Designing a Minibinder for a Bacterial Cytoplasmic Protein

A tryptophan sits on a helix of the target, a bacterial cytoplasmic protein, in a site that also holds other aromatic rings and several acidic side chains. The binder is a helical protein of 90 residues. All structures and effects here come from comparing computer predictions, and none is measured.

Target: MRLAHQQSDYVRAHRHCMENRVEVEASALCGCFYCMSIYPPSEIVDWIDDKEALTADCPRCGIDAVIGSASGFPITSEFLNLMNEHWFEGHRSSDRV

Starting binder: NIKKLKKKIKKLLKKTKKLSKQILKYTISPEKKEYYKIMFKRHLRKFKKRMKKASSAAALQQLIQQVQSFIKILQALLQRVMQRAAAAQQ

Computed backbone of the complex, before any changes:
């Protein structure tokens, strides 16, 4: 039951990467589901104009795929990886690091 | 030279738009297609705004790097969605 994510959790979490400045700044921890980096909101220096509010850019990869812990979703490598597999077809880019 | 750098950025943005259209063409899932549309639109708007506001060669060189990094991400995503589309045809 602990961290027993429904598949809908990965879909439901997605909206928290858009127009999220207030929520991100209220979070203890943030994560990017493209590059899998995890960091405090104070590392986010780049914000994109959006319709209703600003959207966070990841300070490591530059993709607006950042969610904060204030969303209520876990900011862990495990959860972020499941989001990545769903939304970005996994890490199967040619990026070998 | 600022003019030269902005011309380079405009070329990179054209490539970004082309890759974006190809990704959308091969993306089967309607929910992923909608997300990619939003993401591409947001990043293109950001890059265009920054190109217009930039007043130094250093700022434009940083922007070139940002757009080039985004293109690499799009190229990898395109390969993945094309493979998925080809597998769905099997």
């Amino acid at each position: 039951m602990r961290l027993a994510h429904q598949q809908s959790d990965y879909v439901r979490a997605h909206r928290h990467c858009m127009e999220n400045r207030v929520e991100v700044e209220a979070s203890a921890l943030c994560g990017c589901f493209y590059c899998m980096s995890i960091y405090p909101p104070s590392e986010i220096v780049d914000w994109i104009d959006d319709k209703e509010a600003l959207t966070a850019d990841c300070p490591r990869c530059g993709i607006d795929a950042v969610i904060g812990s204030a969303s209520g979703f876990p900011i862990t490598s495990e959860f972020l990886n499941l989001m990545n597999e769903h939304w970005f077809e996994g890490h199967r880019s040619s990026d070998r690091v | 030279n600022i003019k030269k750098l902005k011309k380079k950025i405009k070329k990179l943005l054209k490539k970004t738009k082309k890759l974006s259209k190809q990704i959308l063409k091969y993306t089967i899932s309607p929910e992923k297609k909608e997300y990619y549309k939003i993401m591409f639109k947001r990043h293109l708007r950001k890059f265009k705004k920054r190109m217009k506001k930039a007043s130094s060669a250093a700022a434009l060189q940083q922007l070139i790097q940002q757009v080039q990094s985004f293109i690499k991400i799009l190229q990898a995503l395109l390969q993945r969605v094309m493979q998925r589309a080809a597998a769905a045809q099997q």

Swaps always name binder residues, and each round starts from the best design so far.

Round 1. On the binder's second helix, Glu31 touches target His86 and Trp87, while Arg42 forms salt bridges with target Asp50 and Asp64. Does E31V/R42Y weaken or strengthen the association?

Result: Predicted binding weakens greatly, and no reliable pose emerges. Both swaps remove polar contacts, but their effects cannot be separated.

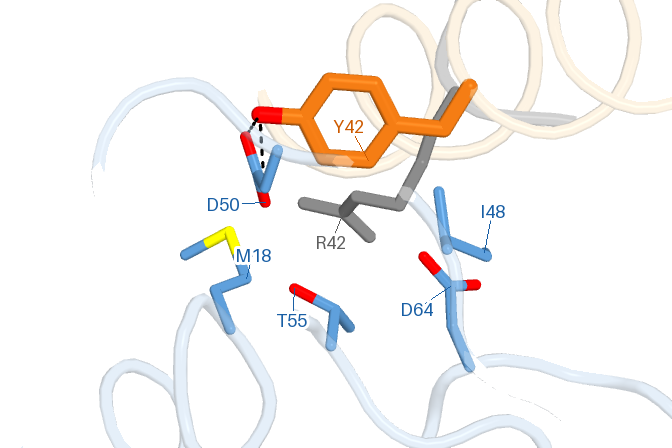
R42Y near target Ile48, Asp50 and Asp64, with the old side chain gray, the new one orange and target residues blue. Throughout, dashed lines are the polar contacts of just the one model drawn; the text goes by what most predictions agree on, which may be fewer bonds.

Round 2. Binder Lys32 contacts target His86, Trp87 and Glu89, and Arg45 hydrogen-bonds to the backbone of target Asp49. Is the binder worse after K32Y/R45K?

Result: Yes, it is predicted to bind worse. Tyr32 loses the Glu89 salt bridge and Lys45 finds no lasting partner. Either loss could be responsible.

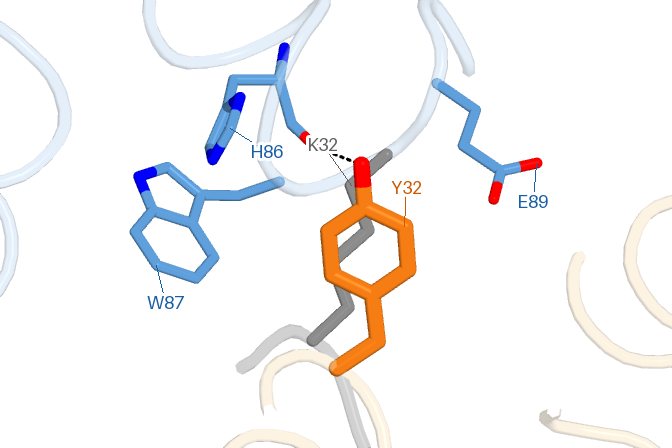
K32Y beside target His86, Trp87 and Glu89.

Round 3. Binder Tyr36 hydrogen-bonds to the backbone of target Trp87, and Lys49 pairs with target Asp49. Does Y36W/K49M affect binding?

Result: It doesn't appear to in the model, so neither swap is kept. Trp36 retains the bond and adds packing against target Phe88 and Glu89, perhaps offsetting the salt bridge that Met49 loses.

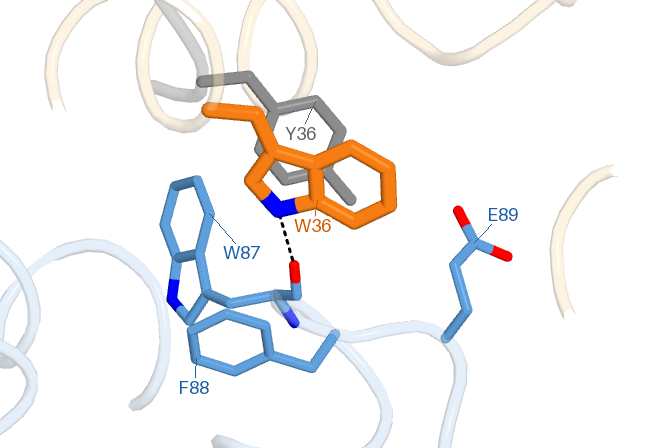
Y36W beside target Trp87, Phe88 and Glu89.

Round 4. Leu77, on the binder's third helix, rests on target Phe88. Glu31 and Arg42 make the contacts seen in round 1. Does E31I/R42A/L77R weaken or strengthen the association?

Result: Predicted binding weakens greatly, again without a dependable pose. Removing polar contacts while placing a charge against an aromatic ring may be too much at once.

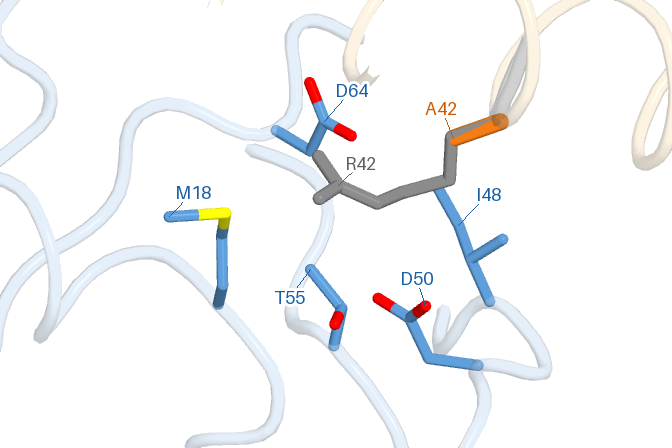
R42A, laid onto the earlier design's pose, near target Ile48, Asp50 and Asp64.

Round 5. Binder Tyr35 nestles among target His14, Phe33, Trp87 and Phe88. Tyr36 bonds to the Trp87 backbone, and Met39 touches Phe88. Is the binder worse after Y35S/Y36H/M39I?

Result: Yes, modelled binding is worse. Ile39 still meets Phe88, but His36 only grazes Trp87. Ser35 hydrogen-bonds to His14 yet is probably too small to fill the aromatic pocket.

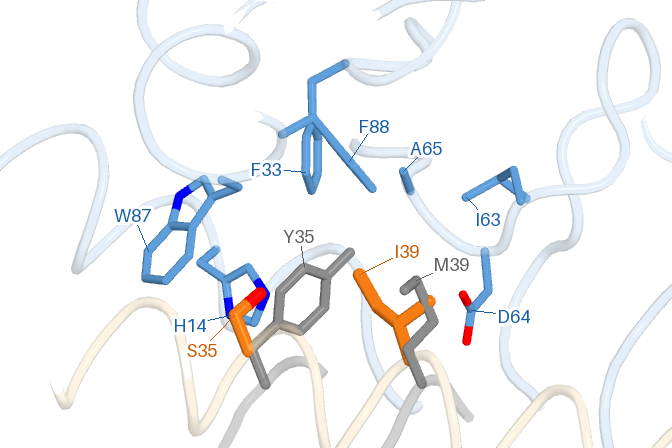
Y35S/M39I near target His14, Phe33, Trp87 and Phe88.

Round 6. Binder Arg50 pairs with target Asp46, while Thr16 and Lys53 have no stable target contacts. Does T16V/R50K/K53Q affect binding?

Result: Not noticeably in the prediction, and the swaps are dropped. Lys50 preserves the salt bridge, suggesting that either positive side chain serves.

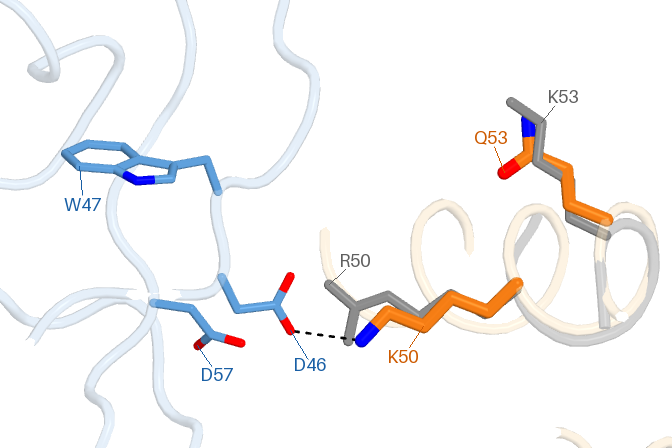
R50K/K53Q near target Asp46, Trp47 and Asp57.

Round 7. Binder Arg42 bridges target Asp50 and Asp64, and Arg84 pairs with target Glu89. Does R42D/R84L weaken or strengthen the association?

Result: It is predicted to do neither, and is not kept. Asp42 now faces like charges, and Leu84 merely packs against Glu89. Binder Tyr35 and His43 gain packing, but the contacts do not really explain this tolerance.

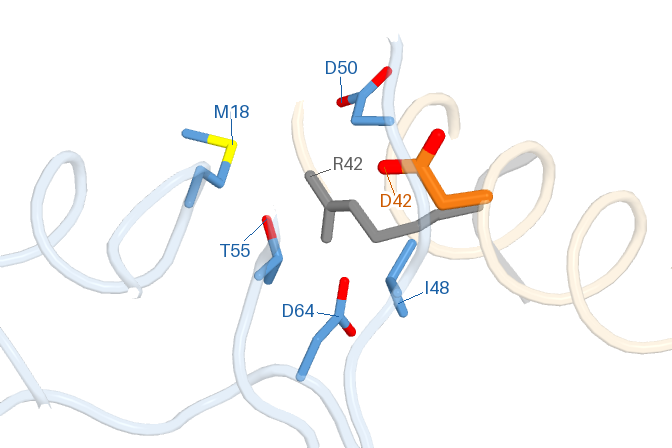
R42D near target Ile48, Asp50 and Asp64.

Round 8. Binder Ile38 brushes target Met18, Gln66 has no regular partner, and Arg84 pairs with target Glu89. Is the binder worse after I38G/Q66K/R84K?

Result: No, it is predicted to bind better, and all three swaps carry forward. Lys84 keeps the salt bridge, while Gly38 and Lys66 make no lasting contact. Binder Tyr35 gains a hydrogen bond to the target's Asp64 backbone, and His43 shifts its packing from target Ile63 to Ile48. The helix may settle differently, though no single swap can be credited.

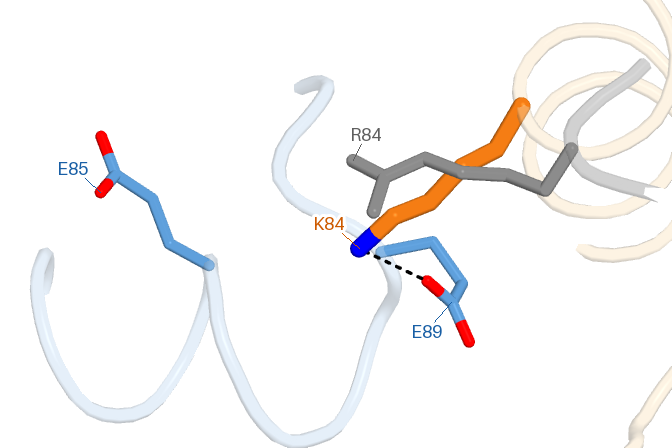
R84K near target Glu85 and Glu89.

Round 9. Binder Glu31 hydrogen-bonds to target His86, and Tyr36 contacts target Trp87 and Phe88. Does E31I/Y36V affect binding?

Result: It seems to, as predicted binding weakens. Ile31 keeps only its packing on Trp87, and Val36 loses touch with the target, probably for lack of reach.

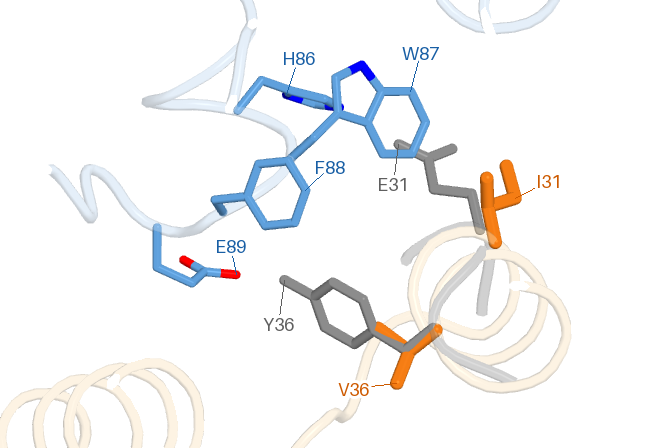
E31I/Y36V near target His86, Trp87, Phe88 and Glu89.

Round 10. Binder Lys32 contacts target His86, Trp87 and Glu89. Ile73 lies against target Tyr34, Cys61 and Ile63, and Arg80 against Glu89 and His91. Does K32E/I73M/R80S weaken or strengthen the association?

Result: It weakens it in the model. Glu32 retains only Trp87, Met73 trades Cys61 and Ile63 for Phe88, and Ser80 loses His91. Reversing a charge near Glu89 is one plausible cause.

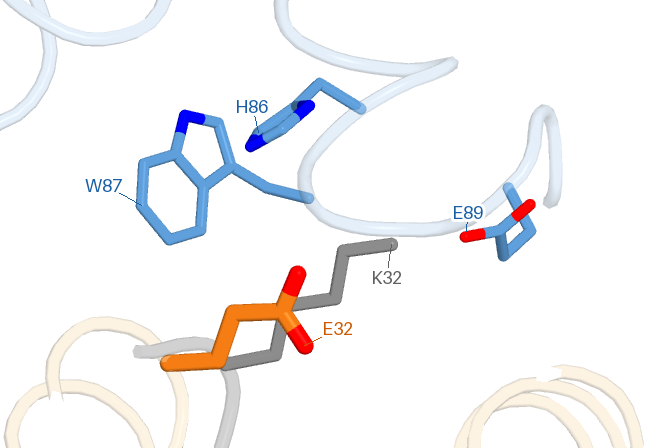
K32E beside target His86, Trp87 and Glu89.

Round 11. Binder Glu31 contacts target His86 and Trp87, and Met39 touches target Ile63 and Phe88. Is the binder worse after E31A/M39I?

Result: No, predicted binding improves, and both swaps are kept. Ala31 touches only Trp87 and Ile39 only Phe88, so added contacts cannot explain the gain. Alanine's preference for helices or isoleucine's lower flexibility might contribute.

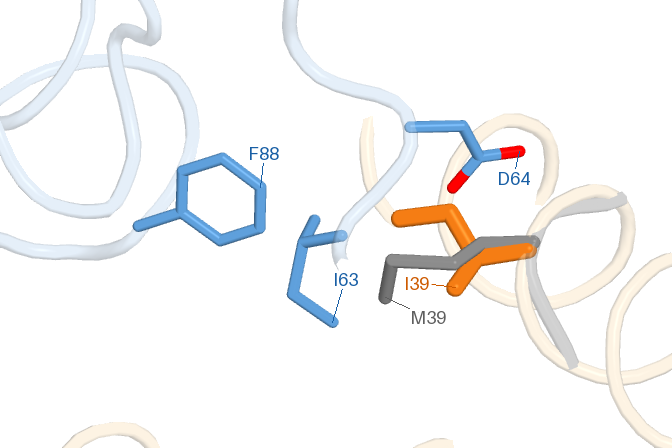
M39I near target Ile63, Asp64 and Phe88.

Round 12. Binder Lys49 and Arg50 pair with target Asp49 and Asp46 respectively, and Arg80 touches target His91. Does K49L/R50Y/R80T affect binding?

Result: It seems to, with weaker binding predicted. Leu49 loses contact, Tyr50 offers Asp46 a hydrogen bond instead of a salt bridge, and Thr80 lies against target Glu89. Shedding so much positive charge likely suits this acidic surface poorly.

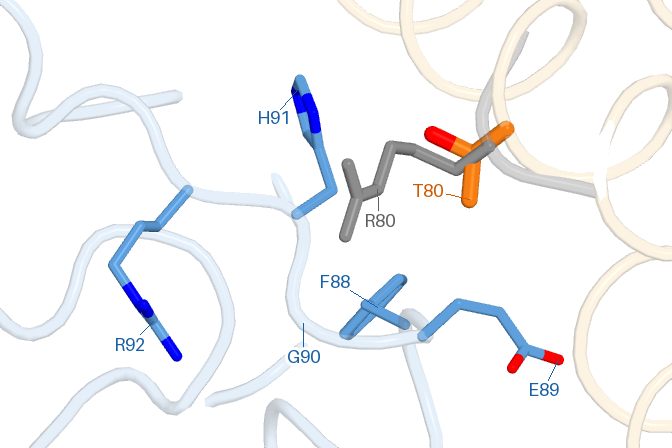
R80T near target Glu89, Gly90 and His91.

Round 13. Binder Tyr35 fills its pocket, which now includes target Cys17. Leu77 touches target Phe88, and Lys84 pairs with target Glu89. Does Y35L/L77E/K84A weaken or strengthen the association?

Result: The prediction is that it weakens it. Leu35 misses Cys17 and Phe33, Glu77 leaves Phe88 to hydrogen-bond with target Tyr34, and Ala84 cannot form a salt bridge. Poorer hydrophobic packing is a likely contributor.

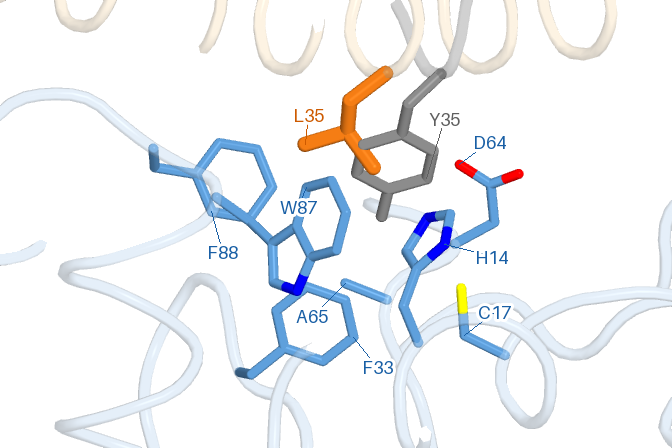
Y35L among target His14, Cys17, Phe33, Trp87 and Phe88.

Round 14. Binder Arg42 bridges target Asp50 and Asp64, Lys46 bridges target Asp46 and Asp57, and Lys84 pairs with target Glu89. Is the binder worse after R42W/K46R/K84R?

Result: Yes, it is expected to bind worse. Arg84 keeps its partner, but Arg46 holds only Asp57 and Trp42 touches only target Ile48. Since aspartate was tolerated at 42, bulk may matter more here than lost charge.

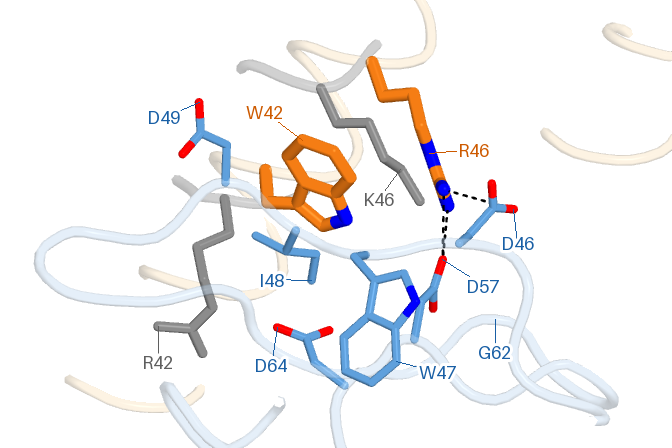
R42W/K46R near target Asp46, Ile48, Asp57 and Asp64.

Round 15. Binder Tyr35 occupies the aromatic pocket, and Arg50 pairs with target Asp46. Does Y35S/R50D affect binding?

Result: It seems to, as modelled binding weakens. Ser35 keeps only target His14 and Trp87, the new aspartate finds no partner, and binder Lys46 loses its salt bridges. An underfilled pocket and charge repulsion could both contribute.

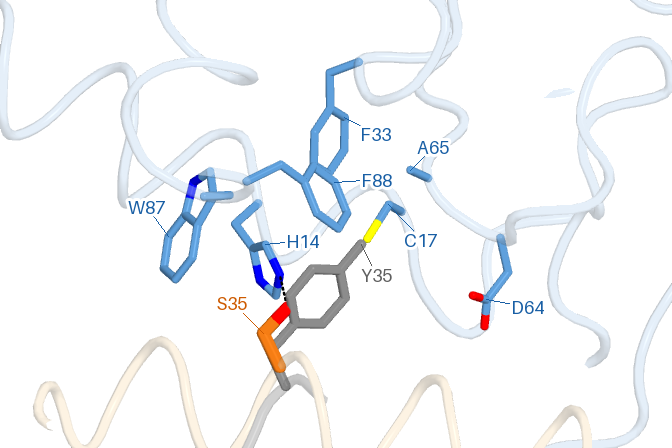
Y35S among target His14, Phe33, Trp87 and Phe88.

Round 16. Binder Ala31 touches target Trp87, and Ile73 lies against target Tyr34, Cys61 and Ile63. Does A31E/I73L weaken or strengthen the association?

Result: Predicted binding weakens. Both new residues keep the same partners, so the contacts offer no explanation. Leucine's different branching may fit less snugly, but that is not tested alone.

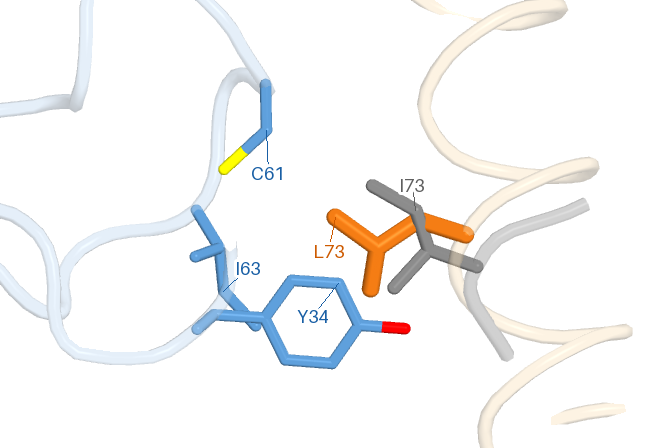
I73L against target Tyr34, Cys61 and Ile63.

Round 17. Binder Tyr35 sits in its pocket, Tyr36 contacts target Trp87 and Phe88, and Ala59 has no steady partner. Is the binder worse after Y35S/Y36R/A59Q?

Result: Yes, the model has it binding worse. Arg36 keeps the Trp87 backbone bond and gains a salt bridge to target Glu89, while Gln59 adds no contact. Ser35 again leaves much of the pocket empty, which may outweigh that gain.

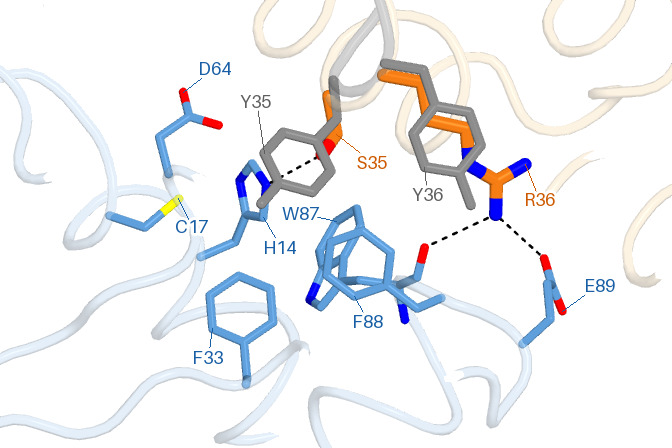
Y35S/Y36R near target His14, Phe33, Trp87, Phe88 and Glu89.

Round 18. Lys4, on the binder's first helix, makes no steady target contact. Ala31 touches target Trp87, and Tyr36 contacts Trp87 and Phe88. Does K4M/A31E/Y36K affect binding?

Result: It seems to, as predicted binding improves, and all three swaps are kept. Met4 remains out of contact and Glu31 still touches Trp87. Lys36 takes over the target Glu89 salt bridge from binder Lys32. Binder Arg80 gains a hydrogen bond to the Phe88 backbone, and Leu77 reaches target Tyr34. This rearrangement may explain the gain, though no swap is isolated.

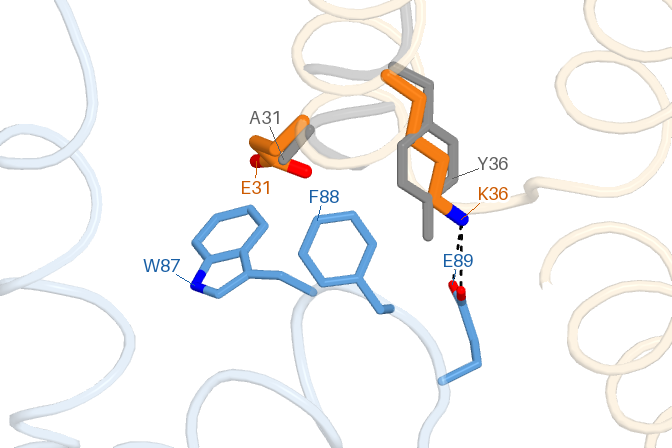
Y36K/A31E near target Trp87, Phe88 and Glu89.

The round 18 design is the best overall, with a confidently modelled interface and far better predicted binding than the start. Its net changes are K4M/Y36K/I38G/M39I/Q66K/R84K.

Final binder: NIKMLKKKIKKLLKKTKKLSKQILKYTISPEKKEYKKGIFKRHLRKFKKRMKKASSAAALQQLIQKVQSFIKILQALLQRVMQKAAAAQQ

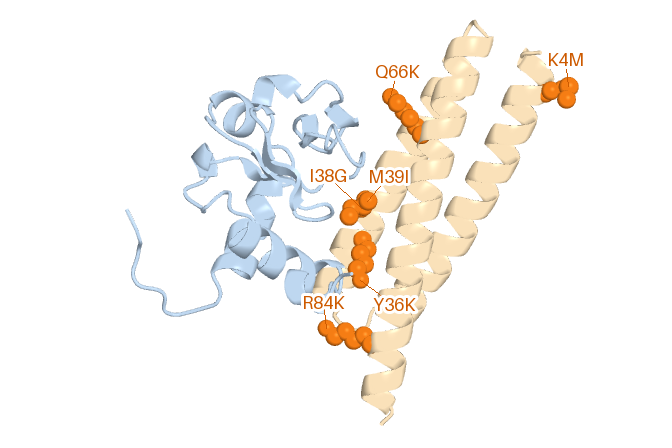
The final complex, with the target pale blue, the binder pale orange and side chains that differ from the start as orange spheres.

The predictions favor a hydrophobic center with positive charges on either side. At the center, binder Tyr35 supplies a large ring for target His14, Cys17, Phe33, Trp87 and Phe88. Nonpolar binder residues Ile39, Phe70, Ile73 and Leu77 cover the patch formed by target Tyr34, Cys61, Ile63 and Phe88.

On one side, long positive side chains suit the target's His86 to Glu89 stretch: binder Lys32 and Arg80 bond to its backbone, and Lys36 pairs with Glu89. Position 31 appears in improved designs as either alanine or glutamate. On the other side, binder Arg42, Lys46, Lys49, Arg50 and, in the final model, Lys66 meet the target's aspartates, supported by hydrogen bonds from His43 and Arg45. Lysine also serves at 50, and the salt bridges from 42, 49 and 84 can be lost in some combinations.

The predictions argue against shrinking Tyr35, replacing Lys32 or Ile73, and placing valine or isoleucine at 31, bulky rings at 42, charges at 77 or an acid at 50. Because every round combines swaps, these preferences remain inferences.